# Mutating a minibinder against a DUF4936 domain-containing protein

The target was a DUF4936 domain-containing protein from Burkholderiales.

Target sequence: MPAMRELFIYYHLQSIHAAAAEALVIGFQAQLRQQYPPLIPRLLRRSDIGVDGRQTWMETYSTDPMREPRGVTAELEAAIAAQAAVLVPLLDGPRHTEVFSACVS

Starting binder sequence: MRRIIRFKKLSEEEENMYFVLEDLARRYRPPIAENNKTYFYVSESGKFEIILYRDPETGKNIFILKTKDGVVVRIEE

Co-folded model of the target and the binder:
Amino acid sequence: MPAMRELFIYYHLQSIHAAAAEALVIGFQAQLRQQYPPLIPRLLRRSDIGVDGRQTWMETYSTDPMREPRGVTAELEAAIAAQAAVLVPLLDGPRHTEVFSACVS
Amino acid sequence: MRRIIRFKKLSEEEENMYFVLEDLARRYRPPIAENNKTYFYVSESGKFEIILYRDPETGKNIFILKTKDGVVVRIEE
Repeated sequence: MPAMRELFIYYHLQSIHAAAAEALVIGFQAQLRQQYPPLIPRLLRRSDIGVDGRQTWMETYSTDPMREPRGVTAELEAAIAAQAAVLVPLLDGPRHTEVFSACVS
Repeated sequence: MRRIIRFKKLSEEEENMYFVLEDLARRYRPPIAENNKTYFYVSESGKFEIILYRDPETGKNIFILKTKDGVVVRIEE
């Protein structure tokens, strides 16, 4: 049985950069969906903002299990990272990636 | 309602993993835990484990974050 890989990519940014960063993420997530139709991208933000205006965002990437049961493959993960390179100058620190796969206990 | 139990003061990394746990809790309906089988998510980094199940006695959905420090957060709803 293939393991459904889902990506959780989180990072921090100052609120002053949020509007520009959101526009970039919306843009490259739209391009990724066009190039990889089974991909399901999402963008989430934590509700708590630090006293210094520091926000925490999370991009998630999963796939339609009917169309890509393996989840986000290594090739697709690399494509996501390449597209997201434009975001890096706006971030406070690196993009952190955690990949989770479901297992039976 | 939802009950959140933090077993220690979370590090910044653990707070970010709590963000992941909350997202899973919103989206996922874990299976009923029968015959000691539960859903178990392991990060590829090896640093985090997420355990999901529905408690057959209470009917609540249980979401657990484990790190090298053991169980650090539990969500029940």

All structures and outcomes below were computed rather than measured, and real binding may differ.

## Variant 1: L24K

The starting binder served as the template. Its helix residue L24, which lay against target F8, was changed to lysine. The mutation was predicted to be neutral, and the template was kept. K24 still touched F8 and formed a salt bridge with target E6, while binder E15 lost its bridge to target R46. Lysine's long hydrocarbon stem probably stood in for leucine.

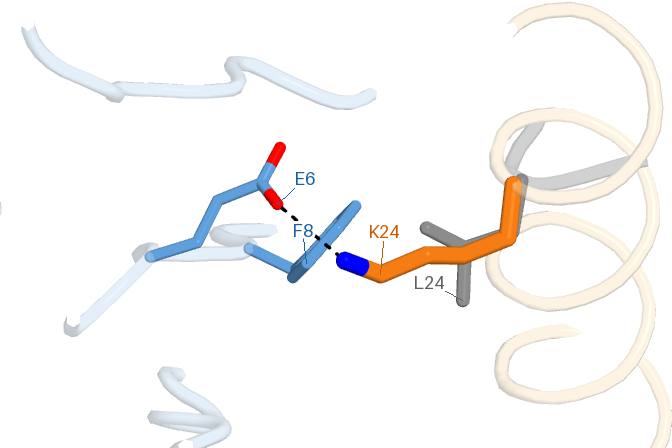
L24K beside target E6 and F8, with the old side chain gray, the new one orange and target residues blue. These views use one predicted model apiece and draw its polar contacts as dashes; the text follows the consensus of the predictions, so the two can differ.

## Variant 2: E44W and S45A

In a binder loop, E44 had paired with target R5 and made backbone and packing contacts with V99, while S45 had hydrogen-bonded to target E98. The E44W/S45A variant was a poorer predicted binder and was dropped. W44 preserved the V99 contacts, but the links to R5 and E98 disappeared. Either polar loss could have been responsible.

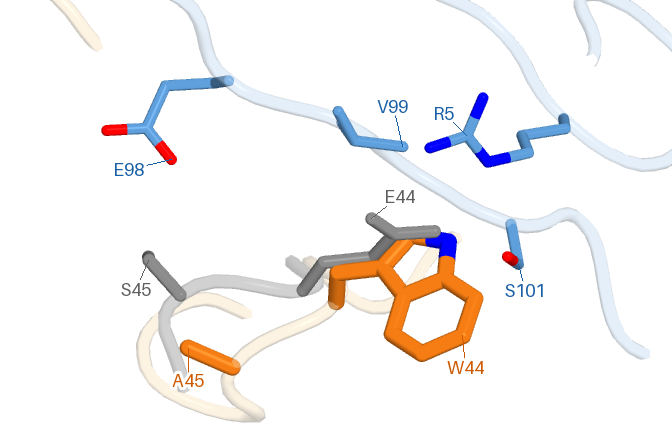
E44W and S45A with target R5, E98, V99 and S101.

## Variant 3: I50S

I50, on the binder's third strand, had rested against target F100. Serine here made little predicted difference and was not adopted. S50 had no stable target contact, and binder Y41 gained a hydrogen bond to target E6. The other binder residues around F100 may have covered its ring well enough.

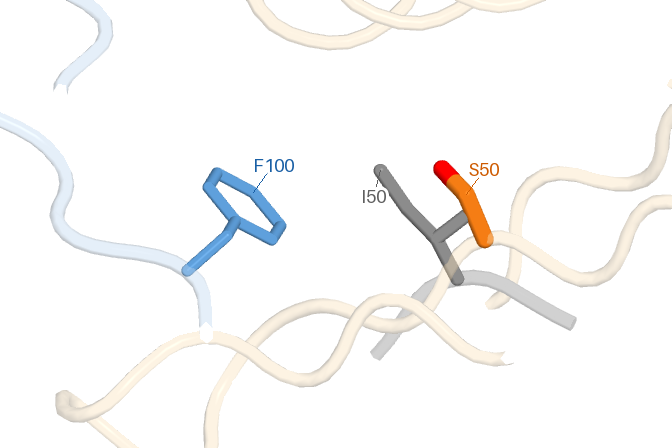
I50S with target F100.

## Variant 4: E13D and L24E

Two binder helix residues were mutated: E13, which had grazed target Y10, and L24, the neighbor of target F8. The pair was predicted to be strongly deleterious and was discarded. The binder could no longer be placed reliably, so no new contacts could be read. A carboxylate beside hydrophobic F8 and near acidic target E6 was a plausible cause, although E13D could not be excluded.

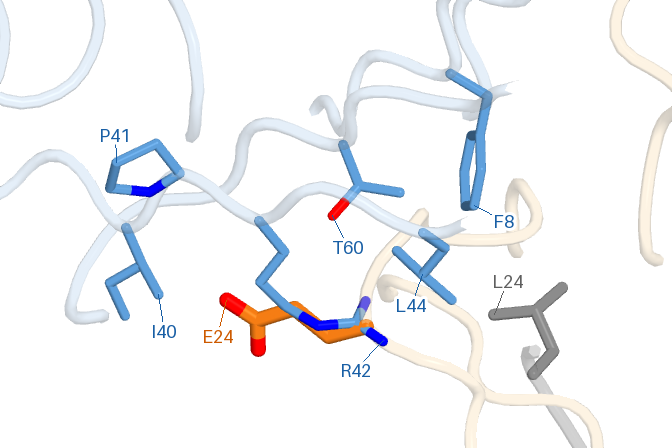
L24E laid onto the template's pose, near target F8, R42 and L44.

## Variant 5: N61L

N61, on the binder's fourth strand, had made no lasting contact with the target. Its replacement by leucine was predicted to be neutral, leaving the template unchanged. L61 did not engage the target either, which probably explained the indifference.

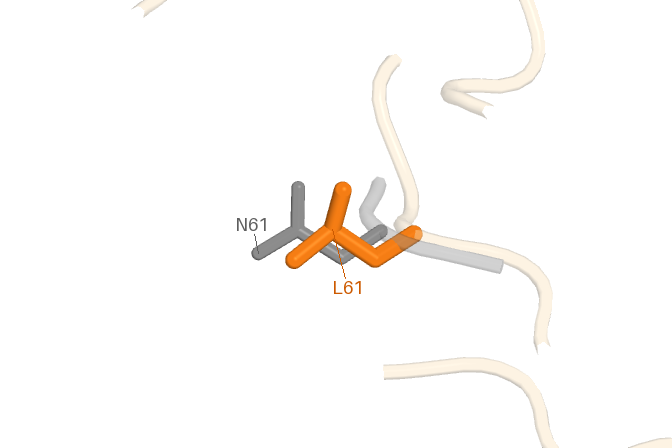
N61L, with no target residue close enough to draw.

## Variant 6: V20A and K37Q

Binder V20 had reached from the helix to target F8 and M58, and loop residue K37 had brushed target S105. With alanine and glutamine in their places, predicted binding was about the same, and neither was retained. A20 touched both of valine's partners, and Q37 met target V104. Elsewhere, target R46 traded a salt bridge with binder E15 for a hydrogen bond with N16. Small gains and losses may have balanced.

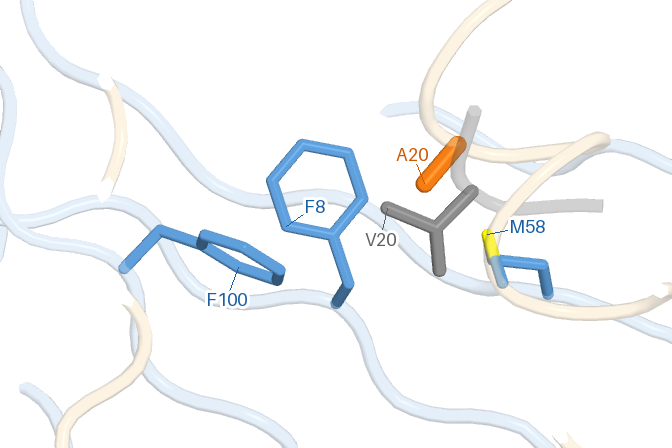
V20A with target F8, M58 and F100.

## Variant 7: N16H and F19I

On the binder helix, N16 had touched target Y10, and F19 had spread across target L44, R45, R46, T56, W57 and M58. Together, N16H and F19I were predicted to be neutral, so the template stood. H16 stayed against Y10, whereas I19 reached only M58. New contacts from binder V20 to target F100 and binder Y28 to target E6 may have offset the smaller footprint.

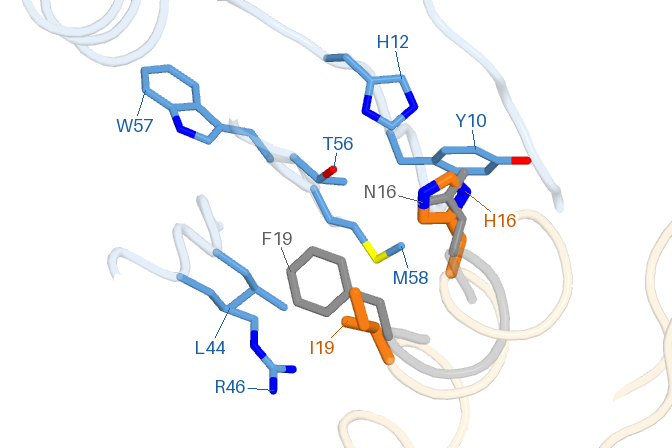
N16H and F19I with target Y10, L44, R46, M58 and their neighbors.

## Variant 8: K47M

Binder loop residue K47, which had no persistent partner on the target, became methionine. This was predicted to be beneficial, and the variant became the template. M47 also lacked a persistent partner, so the contacts did not explain the gain. An effect on the loop's own conformation was one possibility.

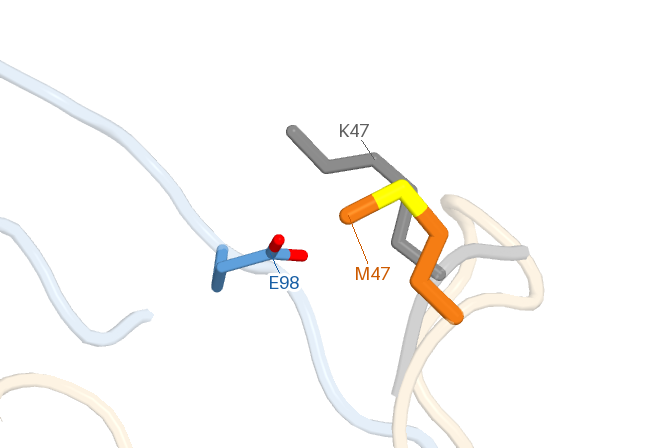
K47M with target E98.

## Variant 9: S43A and F48W

S43, on the binder's second strand, had touched target F100, and F48, on its third, had lain against target E98 and F100. The S43A/F48W variant was a better predicted binder, and both mutations joined K47M in the template. The packing was preserved, and W48 added a hydrogen bond to E98. Tryptophan offers a ring NH that phenylalanine lacks, while alanine may have suited the nonpolar F100 better than serine did. Their contributions could not be separated.

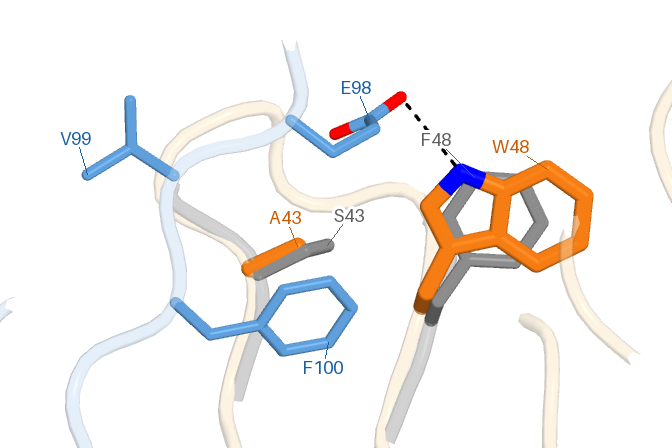
S43A and F48W with target E98, V99 and F100.

## Variant 10: F19W

Binder F19, which had covered target L44 to R46 and T56 to M58, was enlarged to tryptophan. The mutation was predicted to be deleterious and was set aside. W19 touched the same residues, but binder D23 lost its packing against target L44. The larger ring may have crowded its neighbor, consistent with the earlier tolerance of the smaller isoleucine.

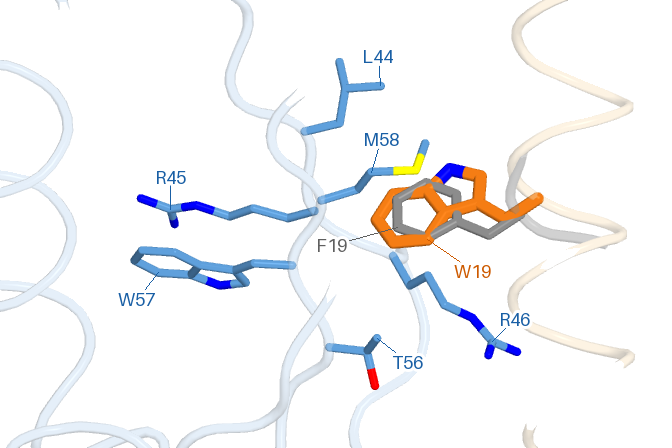
F19W with target L44, R45, R46, T56, W57 and M58.

## Variant 11: R27K

Binder helix residue R27 had formed a salt bridge with target E6 while sitting near the like-charged target R42. Lysine here gave a poorer predicted binder, so arginine stayed. K27 kept the bridge and was no longer close to R42, so the contacts offered no clear explanation. Arginine's broad guanidinium group may have engaged E6 with better geometry.

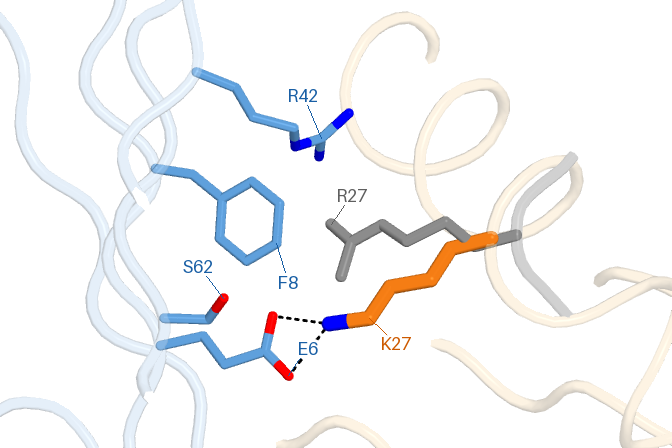
R27K with target E6, F8, R42 and S62.

## Variant 12: F40T

F40, on the binder's second strand, had shared a backbone hydrogen bond with target C103 and leaned on target S105. Threonine was predicted to be neutral and was not carried forward. T40 held the backbone bond but lost the S105 contact, suggesting that strand pairing mattered more here than the ring.

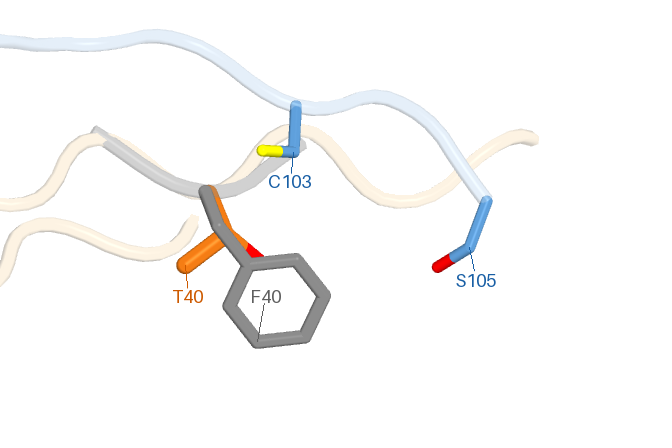
F40T with target C103 and S105.

## Variant 13: V42T

Further along that strand, binder V42 had paired through its backbone with target S101. The change to threonine was predicted to be deleterious, and the template was kept. The backbone bond survived, leaving the result unexplained by contacts. Threonine swaps one of valine's methyl groups for a hydroxyl, which may have been less suited to these surroundings.

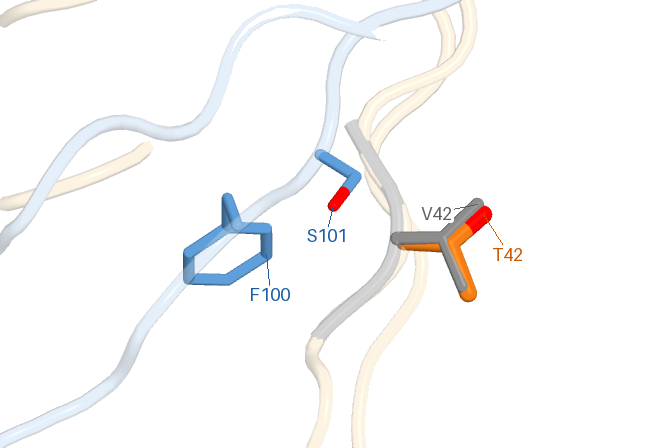
V42T with target F100 and S101.

## Variant 14: L24A and E44D

Two binder side chains were shortened: L24, which had touched target F8, and E44, which had engaged target R5 and V99. The variant was a much poorer predicted binder and was rejected. A24 no longer reached F8, whereas D44 retained glutamate's contacts and added a hydrogen bond to target S101. Lost packing on F8 seemed the simpler explanation, but the shorter acid might also have strained the loop.

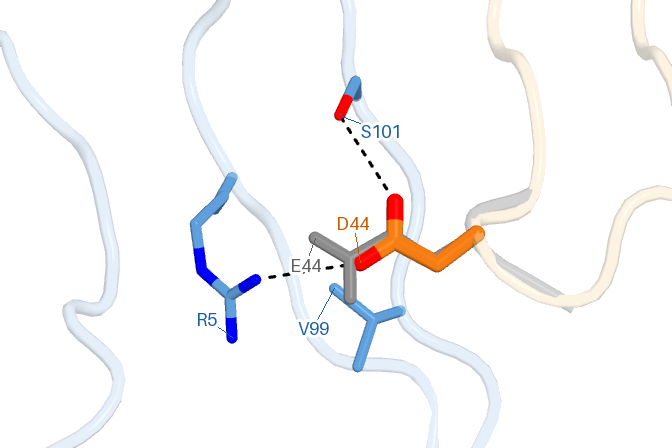
E44D with target R5, V99 and S101.

## Variant 15: E44V and I50F

Binder E44, the partner of target R5 and V99, became valine, and binder I50, beside target F100, became phenylalanine. The combination was predicted to be highly deleterious and was dropped. V44 lost both the salt bridge and the backbone bond, only skimming V99. F50 still touched F100, but binder M17 and Y41 no longer did, and W48 lost its hydrogen bond to target E98. A released loop, crowding around F100, or both could have been responsible.

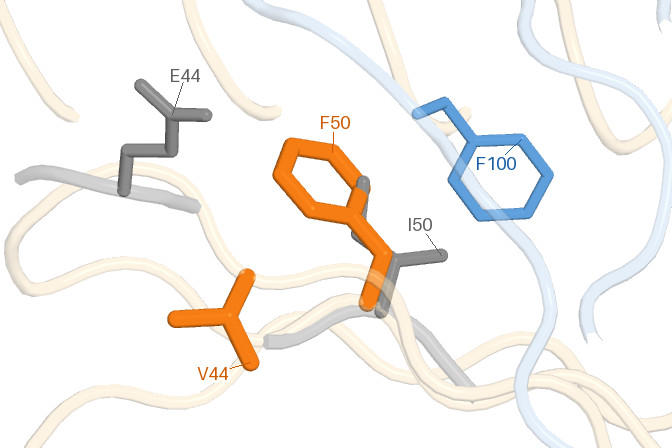
E44V and I50F near target F100, with the old binder laid onto the new pose.

## Variant 16: V42T and N61L

Two earlier mutations were combined, at binder V42, backbone-paired with target S101, and at N61, which had no regular target contact. The result was a poorer predicted binder, and the template remained. T42 kept its backbone bond and L61 stayed unengaged, but binder Y41 lost contact with target F100. The single mutations pointed to V42T as the likelier cause.

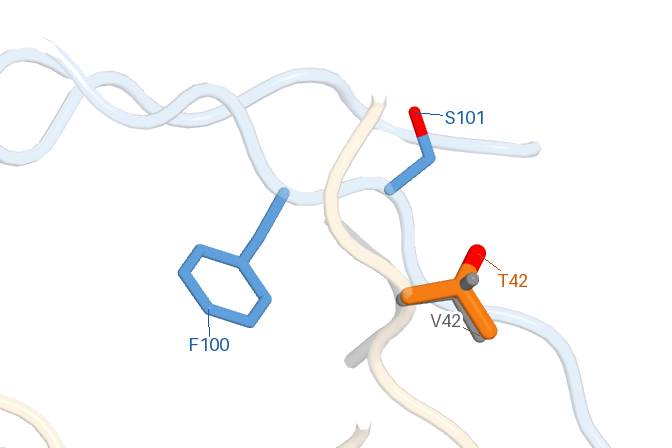
V42T in the double mutant, with target F100 and S101.

## Variant 17: D23K

Binder helix residue D23 had formed a salt bridge with target R42 and touched target L44 and M58. Reversing its charge was predicted to be deleterious, so aspartate was retained. K23 kept only the L44 contact. Lysine could not pair with the positive R42, and new links from binder E12 and N16 to target R46 apparently did not compensate.

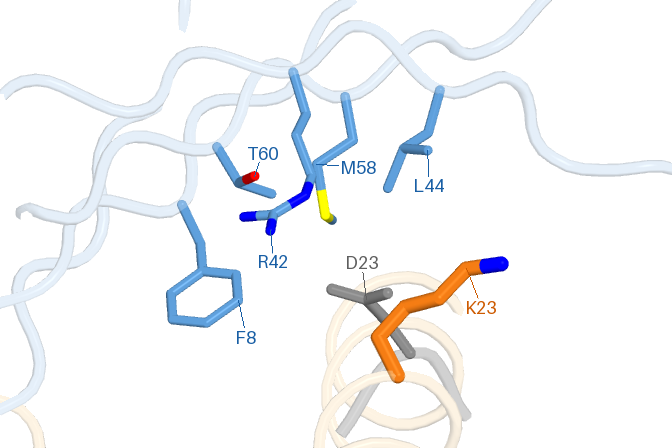
D23K with target R42, L44, M58 and nearby residues.

## Variant 18: P30A

P30, in the binder helix, had made no sustained target contact. Alanine here was predicted to be beneficial and entered the template. A30 made no such contact either, so the interface did not account for the gain. Proline lacks a backbone NH and restricts the chain, and alanine may have allowed a more favorable helix shape.

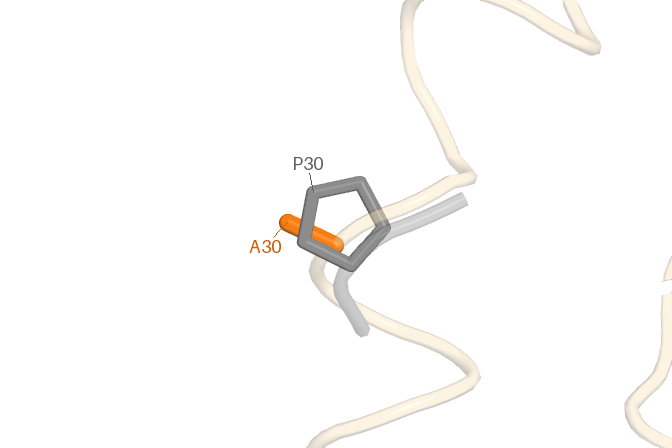
P30A, with no target residue near enough to show.

## Variant 19: F19M and V42T

Binder F19 had spanned target L44 to R46 and T56 to M58, and V42 had paired with the backbone of target S101. Together, F19M and V42T were predicted to be neutral, and neither was adopted. M19 kept L44, R45, R46 and M58, T42 kept its backbone bond, and target R46 switched its salt bridge from binder E15 to E12. Flexible methionine or the template's A30 may have masked the earlier cost of V42T.

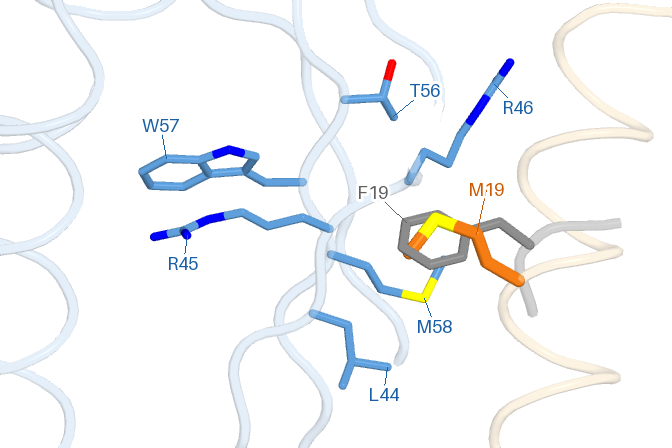
F19M with target L44, R45, R46, T56, W57 and M58.

## Final design: P30A, S43A, K47M and F48W

The best design carried these four mutations. It was a far better predicted binder than the starting sequence, and its interface was modelled with confidence.

Final binder sequence: MRRIIRFKKLSEEEENMYFVLEDLARRYRAPIAENNKTYFYVAESGMWEIILYRDPETGKNIFILKTKDGVVVRIEE

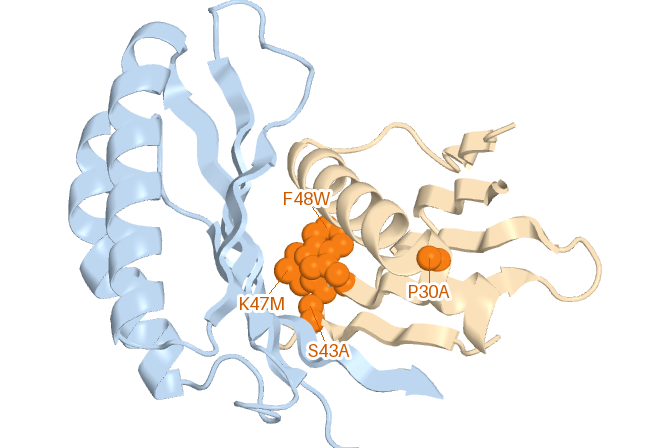
The final complex, with the target pale blue, the binder pale orange and side chains that differ from the start as orange spheres.

## What the predictions favored against this target

The predictions favored a binder that paired a strand with the target's sheet and laid a helix across its face. Binder T38, F40, V42 and E44 made backbone hydrogen bonds to target S105, C103, S101 and V99, respectively. Position 40 did not need its ring, while valine was safer than threonine at 42. Every variant that replaced E44 fared worse, though each carried another mutation, so glutamate facing target R5 remained the prudent choice, with S45 facing target E98.

Target F100 was surrounded by binder M17, Y41, A43, W48 and I50. The favored combination was a small nonpolar residue at 43 and, at 48, an aromatic able to hydrogen-bond to target E98. Position 50 tolerated serine, whereas phenylalanine there was suspect.

Along the helix, the predictions favored an acid at 23 opposite target R42, arginine at 27 opposite target E6, and a long hydrocarbon segment at 24 against target F8. Position 19 suited a hydrophobic residue no larger than phenylalanine. Choices to avoid were tryptophan at 19, lysine at 23 or 27, and probably alanine or glutamate at 24. Finally, A30 and M47 each improved predicted binding without a stable target contact, so positions outside the direct interface also deserved attention.